# A nanobody against a carboxypeptidase regulatory-like domain protein

The target, a carboxypeptidase regulatory-like domain-containing protein from Flavobacteriaceae: MTGNKTITIAVLLVTLSSCISRLEQHALYGTVVNMQKHPIANCTIGETTTDSSGYFYLPEKRYNQFLLSELFIMEAPPIAYNIPVKKEGYKTTYISFINPRGGGTKKGASRNLDTIYLKKKINYRTNE

The starting nanobody: QVQLQESGGGLVQAGGSLRLSCAASGSISDFLFIDWDRQAPGKQRELVATIYLDGSTNYADSVKGRFTISRDNAKNTVYLQMNSLKPEDTAVYYCNAKRPKGGHTLESYWGQGTQVTVSS

Predicted structure:
């Protein structure tokens, strides 16, 4: 009797603690260049920087959601991100994404951003 | 640890063609960027072509329309098809491949280079 109640409680606790993993942010990769198509090293993109060839990589971000919370939610939460691409002397540009229907549960989501162009800031000292 | 070995270089007449190969000692399926670079004597190394993980490509303006980069994941090999070769294409050609290394950094691998000489 005690063993059956312990097994039943353990199965219930595992079921209540079950999670699914959902996409928060794609893995992002690409190249950052100036308007002359020359690579820009050490450009900041979220937690990463571009290398000497202007390449960058941000890993996929995911979050865990309890399985029982899915029973009360008819649709996945929206996914959105707006990541600044920063380099001193350049205008900041952004990597943006929005999907109102959510990010799904499949792992390995990535976006090839190809080439991101940064424009130099205008030098107001020379123009008065 | 992946090692890259270039081959297919040599002497060719202007207007001719060569196909360079970059053979990897392991899988290339997780490489985000695979490049061909070249360096002529007394000049800085320049990027020639890039192929991304998803198969998309980019080329330097000096080779666009003449060179084609491709990858064969089953053979763990990347190719550079060079057509309409010019004396200005004479250089040592290097392959370079980059993949994620823990967190947010890229790990880079270089080949030893292969000489391409285009005679007029």
């Amino acid at each position: 009797m005690t063993g059956n109640k312990t097994i039943t409680i353990a199965v219930l606790l595992v079921t209540l603690s079950s999670c699914i993993s959902r996409l928060e942010q794609h893995a992002l990769y690409g190249t950052v260049v100036n308007m002359q198509k020359h690579p820009i090293a050490n450009c900041t993109i979220g937690e990463t920087t571009t290398d000497s060839s202007g390449y960058f990589y941000l890993p996929e971000k995911r979050y865990n959601q309890f399985l029982l919370s899915e029973l009360f939610i008819m649709e996945a939460p929206p996914i959105a991100y707006n990541i600044p691409v920063k380099k001193e002397g350049y205008k900041t540009t952004y990597i943006s994404f929005i999907n109102p229907r959510g990010g799904g549960t499949k792992k390995g989501a990535s976006r090839n951003l190809d080439t991101i162009y940064l424009k130099k800031k205008i030098n107001y000292r020379t123009n008065e | 640890q992946v090692q890259l070995q270039e081959s297919g270089g040599g002497l060719v007449q202007a207007g001719g063609s060569l196909r360079l190969s970059c053979a990897a000692s392991g899988s290339i399926s997780d490489f985000l960027f695979i490049d061909w670079d070249r360096q002529a004597p007394g000049k800085q190394r320049e990027l020639v072509a890039t192929i991304y993980l998803d198969g998309s490509t980019n080329y330097a303006d000096s080779v666009k329309g003449r060179f084609t980069i491709s990858r064969d994941n089953a053979k763990n090999t990347v190719y550079l098809q060079m057509n309409s070769l010019k004396p200005e294409d004479t250089a040592v050609y290097y392959c370079n491949a980059k993949r994620p290394k823990g967190g947010h950094t890229l790990e880079s691998y270089w080949g030893q280079g292969t000489q391409v000489t285009v005679s007029s």

The site lay mostly on target strands, which presented Tyr29, Tyr55 and Tyr57 alongside polar residues such as Thr48, Asp51 and Asn112, with Asp114 in a loop. All structures and outcomes here came from computer prediction, and real binding may differ.

Each mutant was compared with the parent, the best design up to that point. Nanobody residues are numbered sequentially, without an antibody scheme.

## Around the target's tyrosines

We began in CDR3 with Pro100Ser, replacing a proline that rested against target Tyr57. The mutant was a poorer predicted binder and could not be placed reliably on the target. Proline probably offered both a nonpolar surface and a stiffer loop.

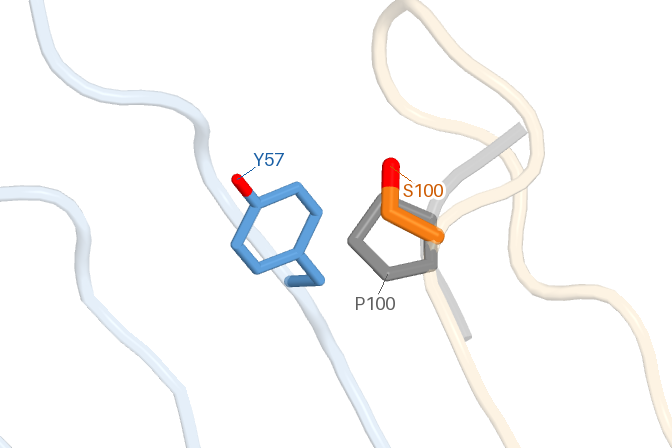
Pro100Ser beside target Tyr57, with the old side chain in gray, the new one in orange and target residues in blue. Throughout, dashed lines are the polar contacts of just the one model drawn; the text follows the consensus of the predictions, so the two can differ.

Phe33Leu changed a CDR1 ring that lay against target Tyr29, Gly30 and Tyr55. The calculation disfavored it, leaving the binding mode uncertain. Leucine is also hydrophobic, so the broad, flat shape of phenylalanine may have mattered.

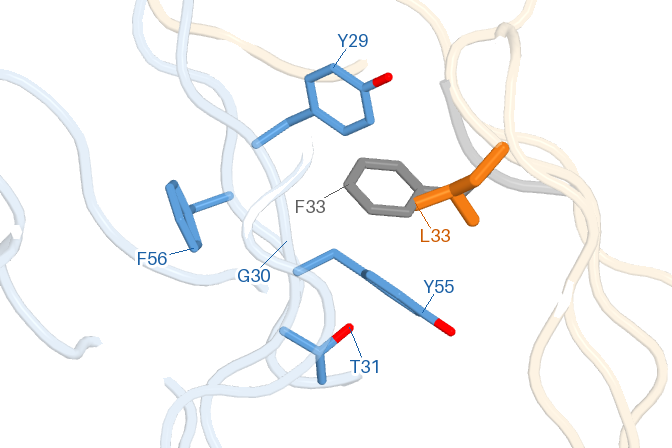
Phe33Leu with target Tyr29, Gly30 and Tyr55.

Leu53Ile, Asp54Tyr and Pro100Asp came together. The original residues had touched target Tyr29, Asn112 and Tyr57, respectively. This mutant was predicted to bind much more weakly, with no dependable placement, and the blame could not be divided among the three.

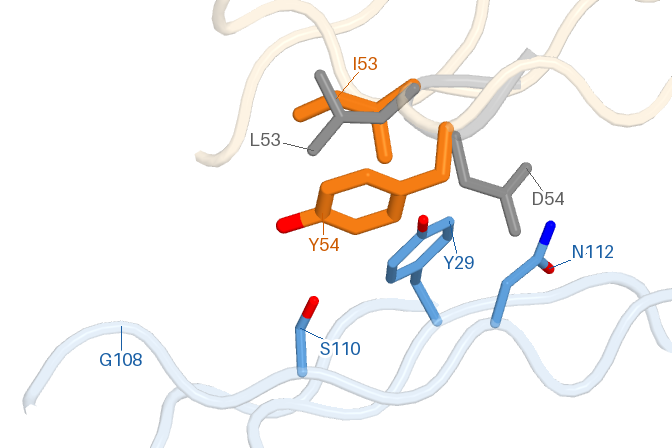
Asp54Tyr and Leu53Ile, overlaid on the parent's pose, near target Tyr29, Ser110 and Asn112.

Asp35Pro removed a CDR1 carboxylate that touched target Tyr55 and hydrogen-bonded to it. The result was a better predicted binder, which became the parent. Proline kept the contact without the hydrogen bond, while the nanobody's Leu53 lost touch with target Tyr29. Sparing a charge from partial burial may have outweighed those losses.

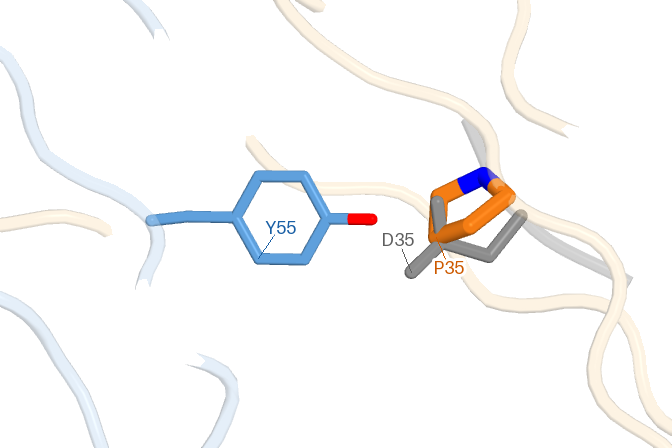
Asp35Pro beside target Tyr55.

## CDR3 and CDR2 on either side of the tyrosines

Gly103Ile added a branched side chain where CDR3 had only grazed target Tyr57 and Pro59. It was expected to hurt badly, and no clear binding mode emerged. The loop may have needed glycine's small size or its unusual backbone freedom.

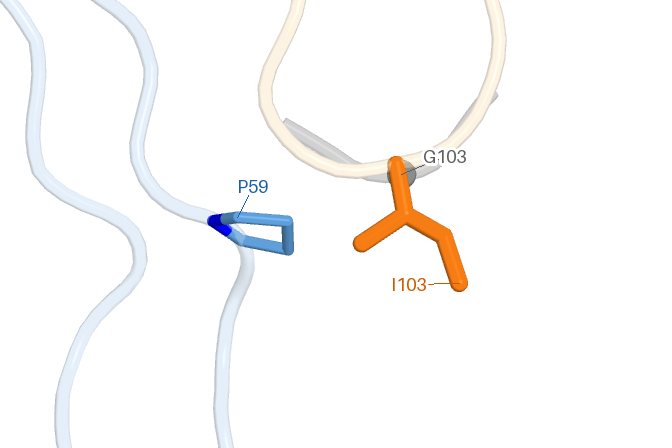
Gly103Ile near target Pro59.

The next mutant combined Asp54Asn, Pro100Tyr and His104Val. Asp54 had hydrogen-bonded to target Asn112, Pro100 had met target Tyr57, and His104 had lain against target Glu47, Thr48 and Pro59, with a backbone hydrogen bond to Thr48. The calculation strongly disfavored the combination. Its placement was unreliable, so contacts could not identify a cause.

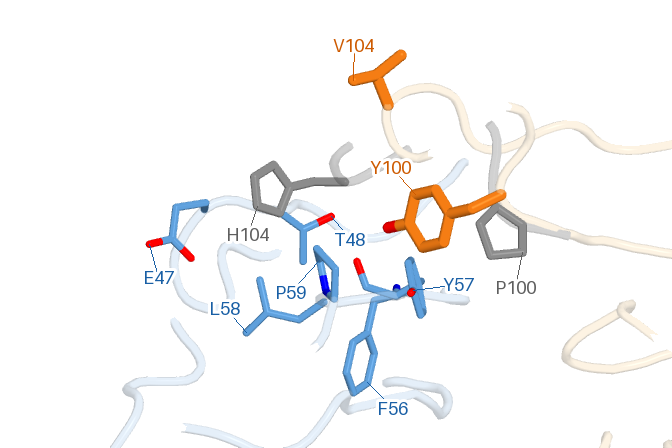
His104Val and Pro100Tyr, overlaid on the parent's pose, with target Glu47, Thr48, Tyr57 and Pro59.

Asn58Gln lengthened a CDR2 amide that, in this parent, hydrogen-bonded to target Asp114 and Thr115. Predicted binding weakened. Glutamine held only Thr115, perhaps because the extra methylene shifted its amide and brought nothing in return.

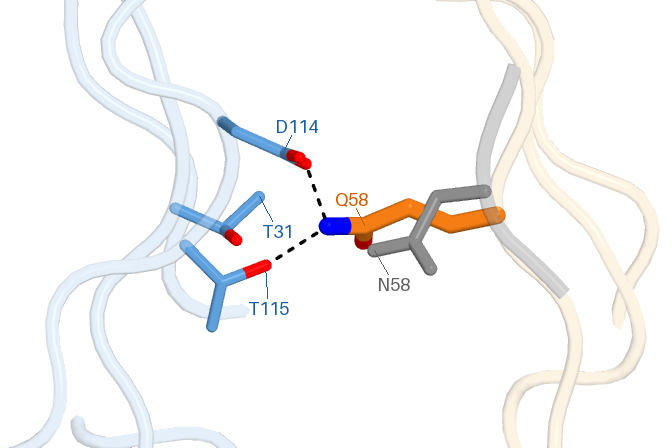
Asn58Gln with target Asp114 and Thr115.

Tyr52Lys, Gly103Ile and His104Leu altered both loops. Tyr52 had touched target Tyr29, Asn112 and Asp114, hydrogen-bonding to the last, while Gly103 and His104 sat near target Pro59. This was a far poorer predicted binder, without a trustworthy pose. Gly103Ile had been strongly disfavored alone, so we learned little about the other two substitutions.

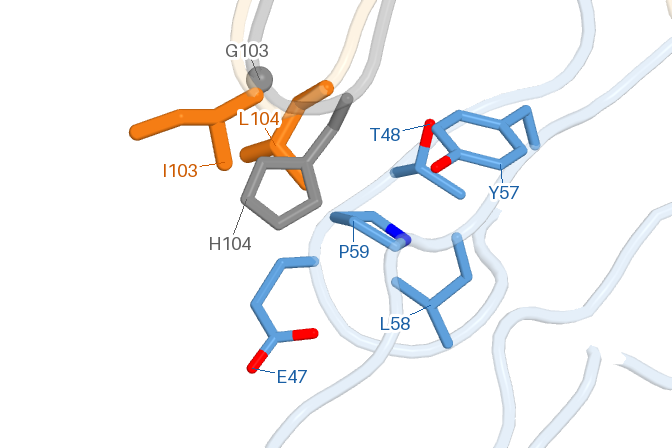
His104Leu and Gly103Ile with target Glu47, Thr48, Tyr57 and Pro59.

Ser56Pro replaced a CDR2 serine that hydrogen-bonded to target Asn112. Much weaker binding was predicted, and the complex was ill defined. Proline lacks both the hydroxyl and the backbone NH, and it may also have distorted the loop.

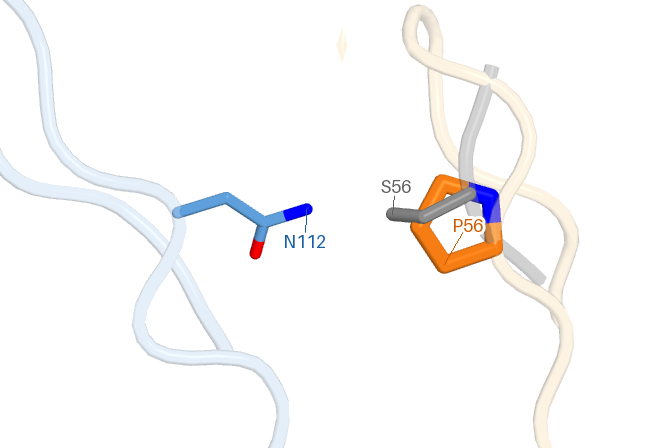
Ser56Pro beside target Asn112.

## The target's aspartates and their neighbors

Lys98Arg kept the positive charge of a CDR3 residue that formed a salt bridge with target Asp51 and leaned on target Tyr55. The mutant was predicted to bind more tightly and took over as parent. Arginine preserved both interactions and added a hydrogen bond to target Ser53, probably because its broad guanidinium group could serve neighboring acceptors at once.

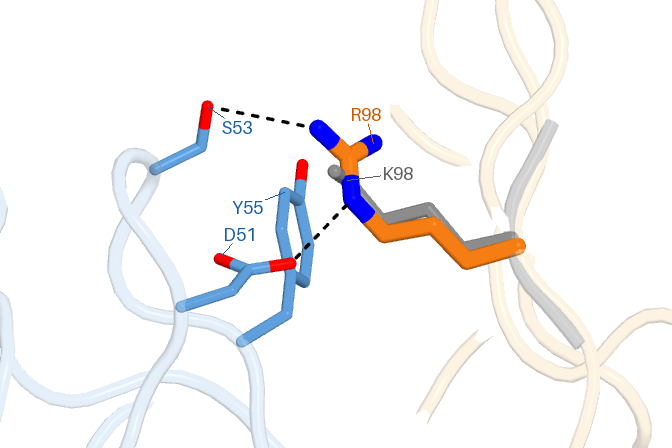
Lys98Arg with target Asp51, Ser53 and Tyr55.

Tyr52Leu removed the CDR2 ring that spanned target Tyr29, Asn112 and Asp114 and hydrogen-bonded to that aspartate. The calculation disfavored this heavily. Leucine retained only Tyr29, suggesting that the position needed tyrosine's reach and hydroxyl as well as a nonpolar surface.

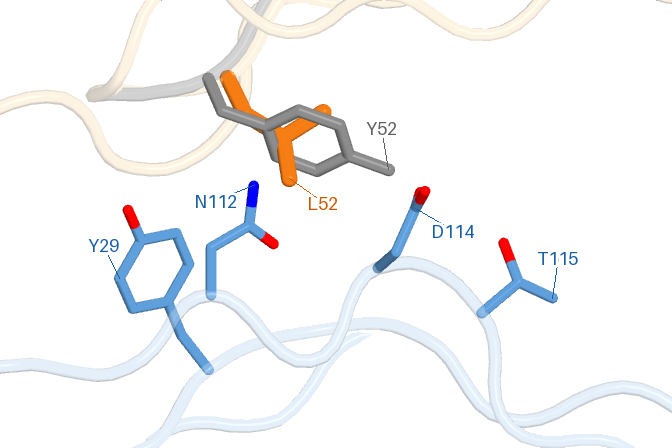
Tyr52Leu with target Tyr29, Asn112 and Asp114.

Arg98Gln put a neutral amide in place of the arginine that engaged target Asp51, Ser53 and Tyr55. Predicted binding fell sharply, and the nanobody's position became uncertain. Since both lysine and arginine had supported a salt bridge, the missing charge was the likely reason.

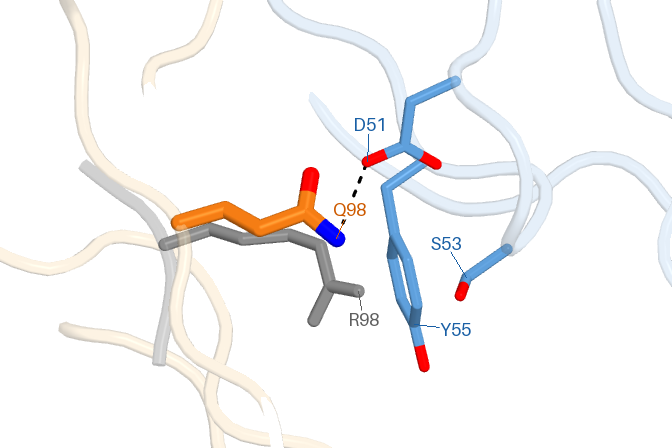
Arg98Gln with target Asp51, Ser53 and Tyr55.

Asp54Tyr now appeared alone, replacing the aspartate that touched and hydrogen-bonded to target Asn112. It was expected to hurt. The tyrosine merely brushed target Tyr29 and Ser110, apparently a poor exchange for a well-placed polar contact.

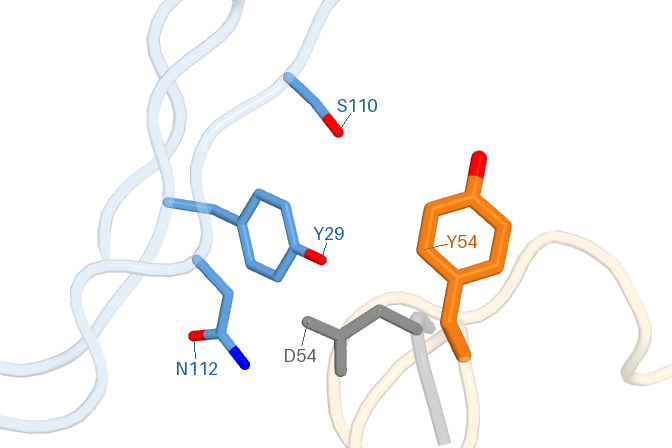
Asp54Tyr with target Tyr29, Ser110 and Asn112.

Arg98Gln returned with Gly103Tyr and Leu106Val. Besides the arginine paired with target Asp51, these replaced the glycine near target Pro59 and a leucine lying across target Tyr55, Phe56 and Tyr57. The mutant was a much poorer predicted binder and could not be positioned with confidence. Arg98Gln could have accounted for that by itself, leaving the other effects unresolved.

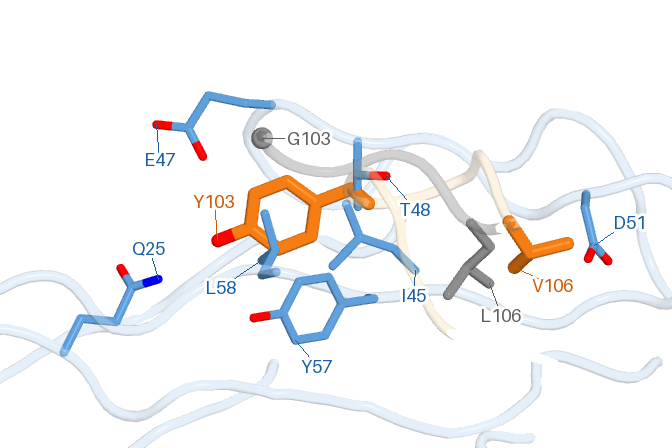
Gly103Tyr and Leu106Val, overlaid on the parent's pose, with target Glu47, Thr48, Asp51 and Tyr57.

## The rim and the central Tyr55

Ser108His enlarged a CDR3 residue that only skimmed target Asp51. The calculation disfavored it. Histidine made no lasting contact with the target, and so small a change in contacts did not explain the result.

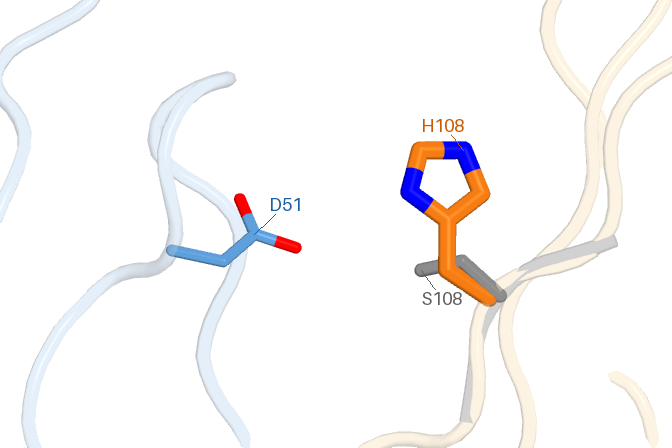
Ser108His near target Asp51.

Asp54Gly removed the side chain that met target Asn112. This mutant was predicted to bind more weakly, and glycine had no stable target contact. A larger and a smaller replacement had now both lost the hydrogen bond, which pointed to that interaction as the aspartate's contribution.

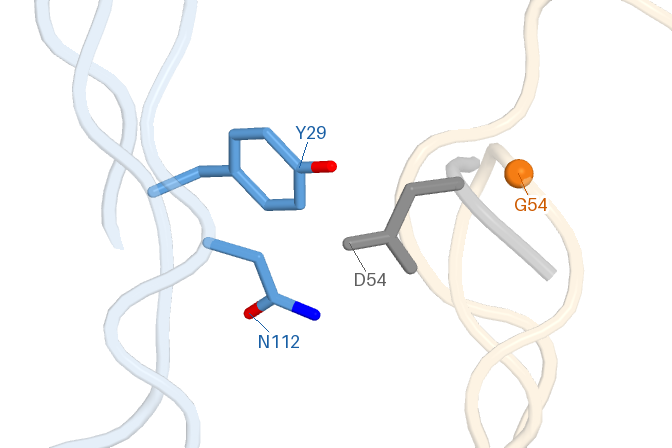
Asp54Gly with target Tyr29 and Asn112.

Leu32Tyr, Asn58Lys and His104Ser changed all three CDRs. Leu32 had lain against target Tyr29 and Tyr57, Asn58 had hydrogen-bonded to target Asp114 and Thr115, and His104 had touched target Glu47, Thr48 and Pro59. Together they gave a better predicted binder, the new parent.

Tyr32 met the same tyrosines as the leucine, Lys58 bonded only to target Thr115, and Ser104 kept just target Thr48, including the backbone hydrogen bond. Aromatic packing at position 32 may have helped, but no substitution was isolated. Lysine lost the same Asp114 bond as glutamine had, so that loss did not always mean a poorer design.

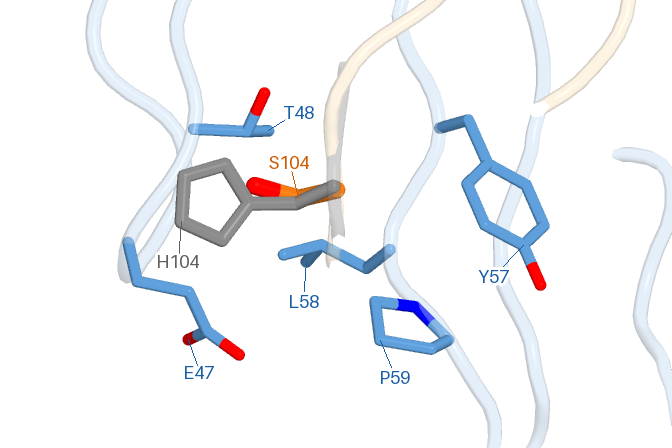
His104Ser with target Glu47, Thr48 and Pro59.

Thr50Leu replaced a CDR2 threonine that had hydrogen-bonded to target Tyr55 in the starting design but now scarcely reached it. The calculation favored the substitution, and it was kept. Leucine settled against Tyr55, as did the nanobody's Pro35, whose contact had lapsed. Its Tyr52 also gained hydrogen bonds to target Thr31 and the backbone of Asp114. The larger nonpolar side chain probably filled space and helped seat its neighbors.

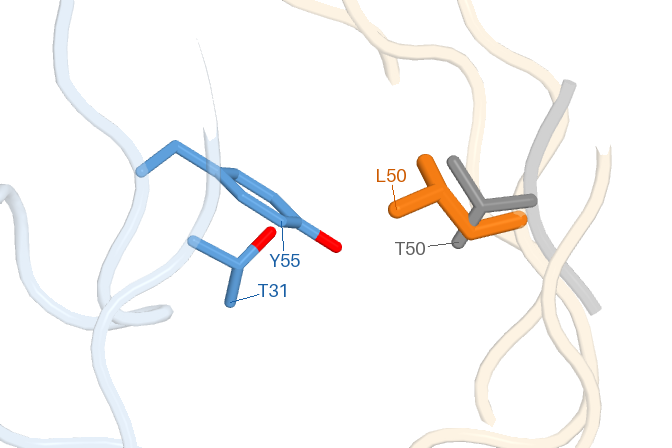
Thr50Leu with target Thr31 and Tyr55.

## What this target wants

That mutant was the best overall, a far better predicted binder than the start, with a confidently modelled interface. It carried Leu32Tyr, Asp35Pro, Thr50Leu, Asn58Lys, Lys98Arg and His104Ser.

Its sequence: QVQLQESGGGLVQAGGSLRLSCAASGSISDFYFIPWDRQAPGKQRELVALIYLDGSTKYADSVKGRFTISRDNAKNTVYLQMNSLKPEDTAVYYCNARRPKGGSTLESYWGQGTQVTVSS

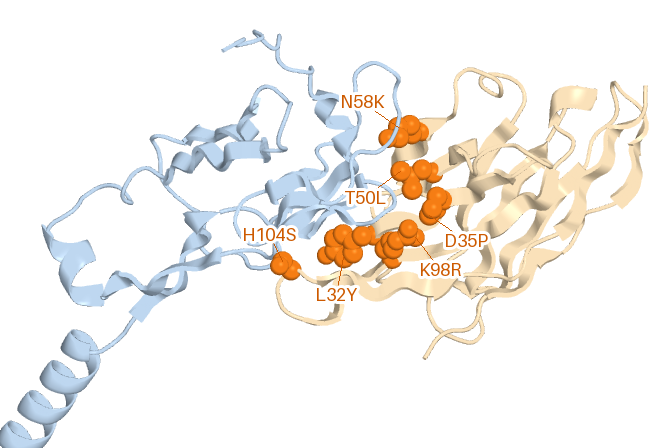
The final complex, with the target in pale blue, the nanobody in pale orange and side chains that differ from the start as orange spheres.

The predictions favored covering the target's tyrosines with aromatic and nonpolar side chains. The nanobody's Phe33, Pro35, Leu50 and Leu106 surrounded target Tyr55, while its Tyr32 and Pro100 met target Tyr57. Single substitutions supported positions 33, 35, 50 and 100, whereas 32 and 106 were changed only in combinations.

Around that patch, they favored specific polar partners: arginine at 98 for target Asp51 and Ser53, tyrosine at 52 for target Asp114 and Thr31, and Asp54 and Ser56 for target Asn112. The final model also paired the nanobody's Lys58 with target Thr115, its Ser104 with target Thr48 through a backbone hydrogen bond, and its framework Asp61 with target Lys37 in a salt bridge that was never probed.

The predictions argued most strongly against neutralizing position 98, shrinking Tyr52, putting proline at 56 or adding bulk at Gly103. They also discouraged trading the rings of Phe33 and Pro100 for leucine and serine, or giving up the hydrogen bond from Asp54 to target Asn112.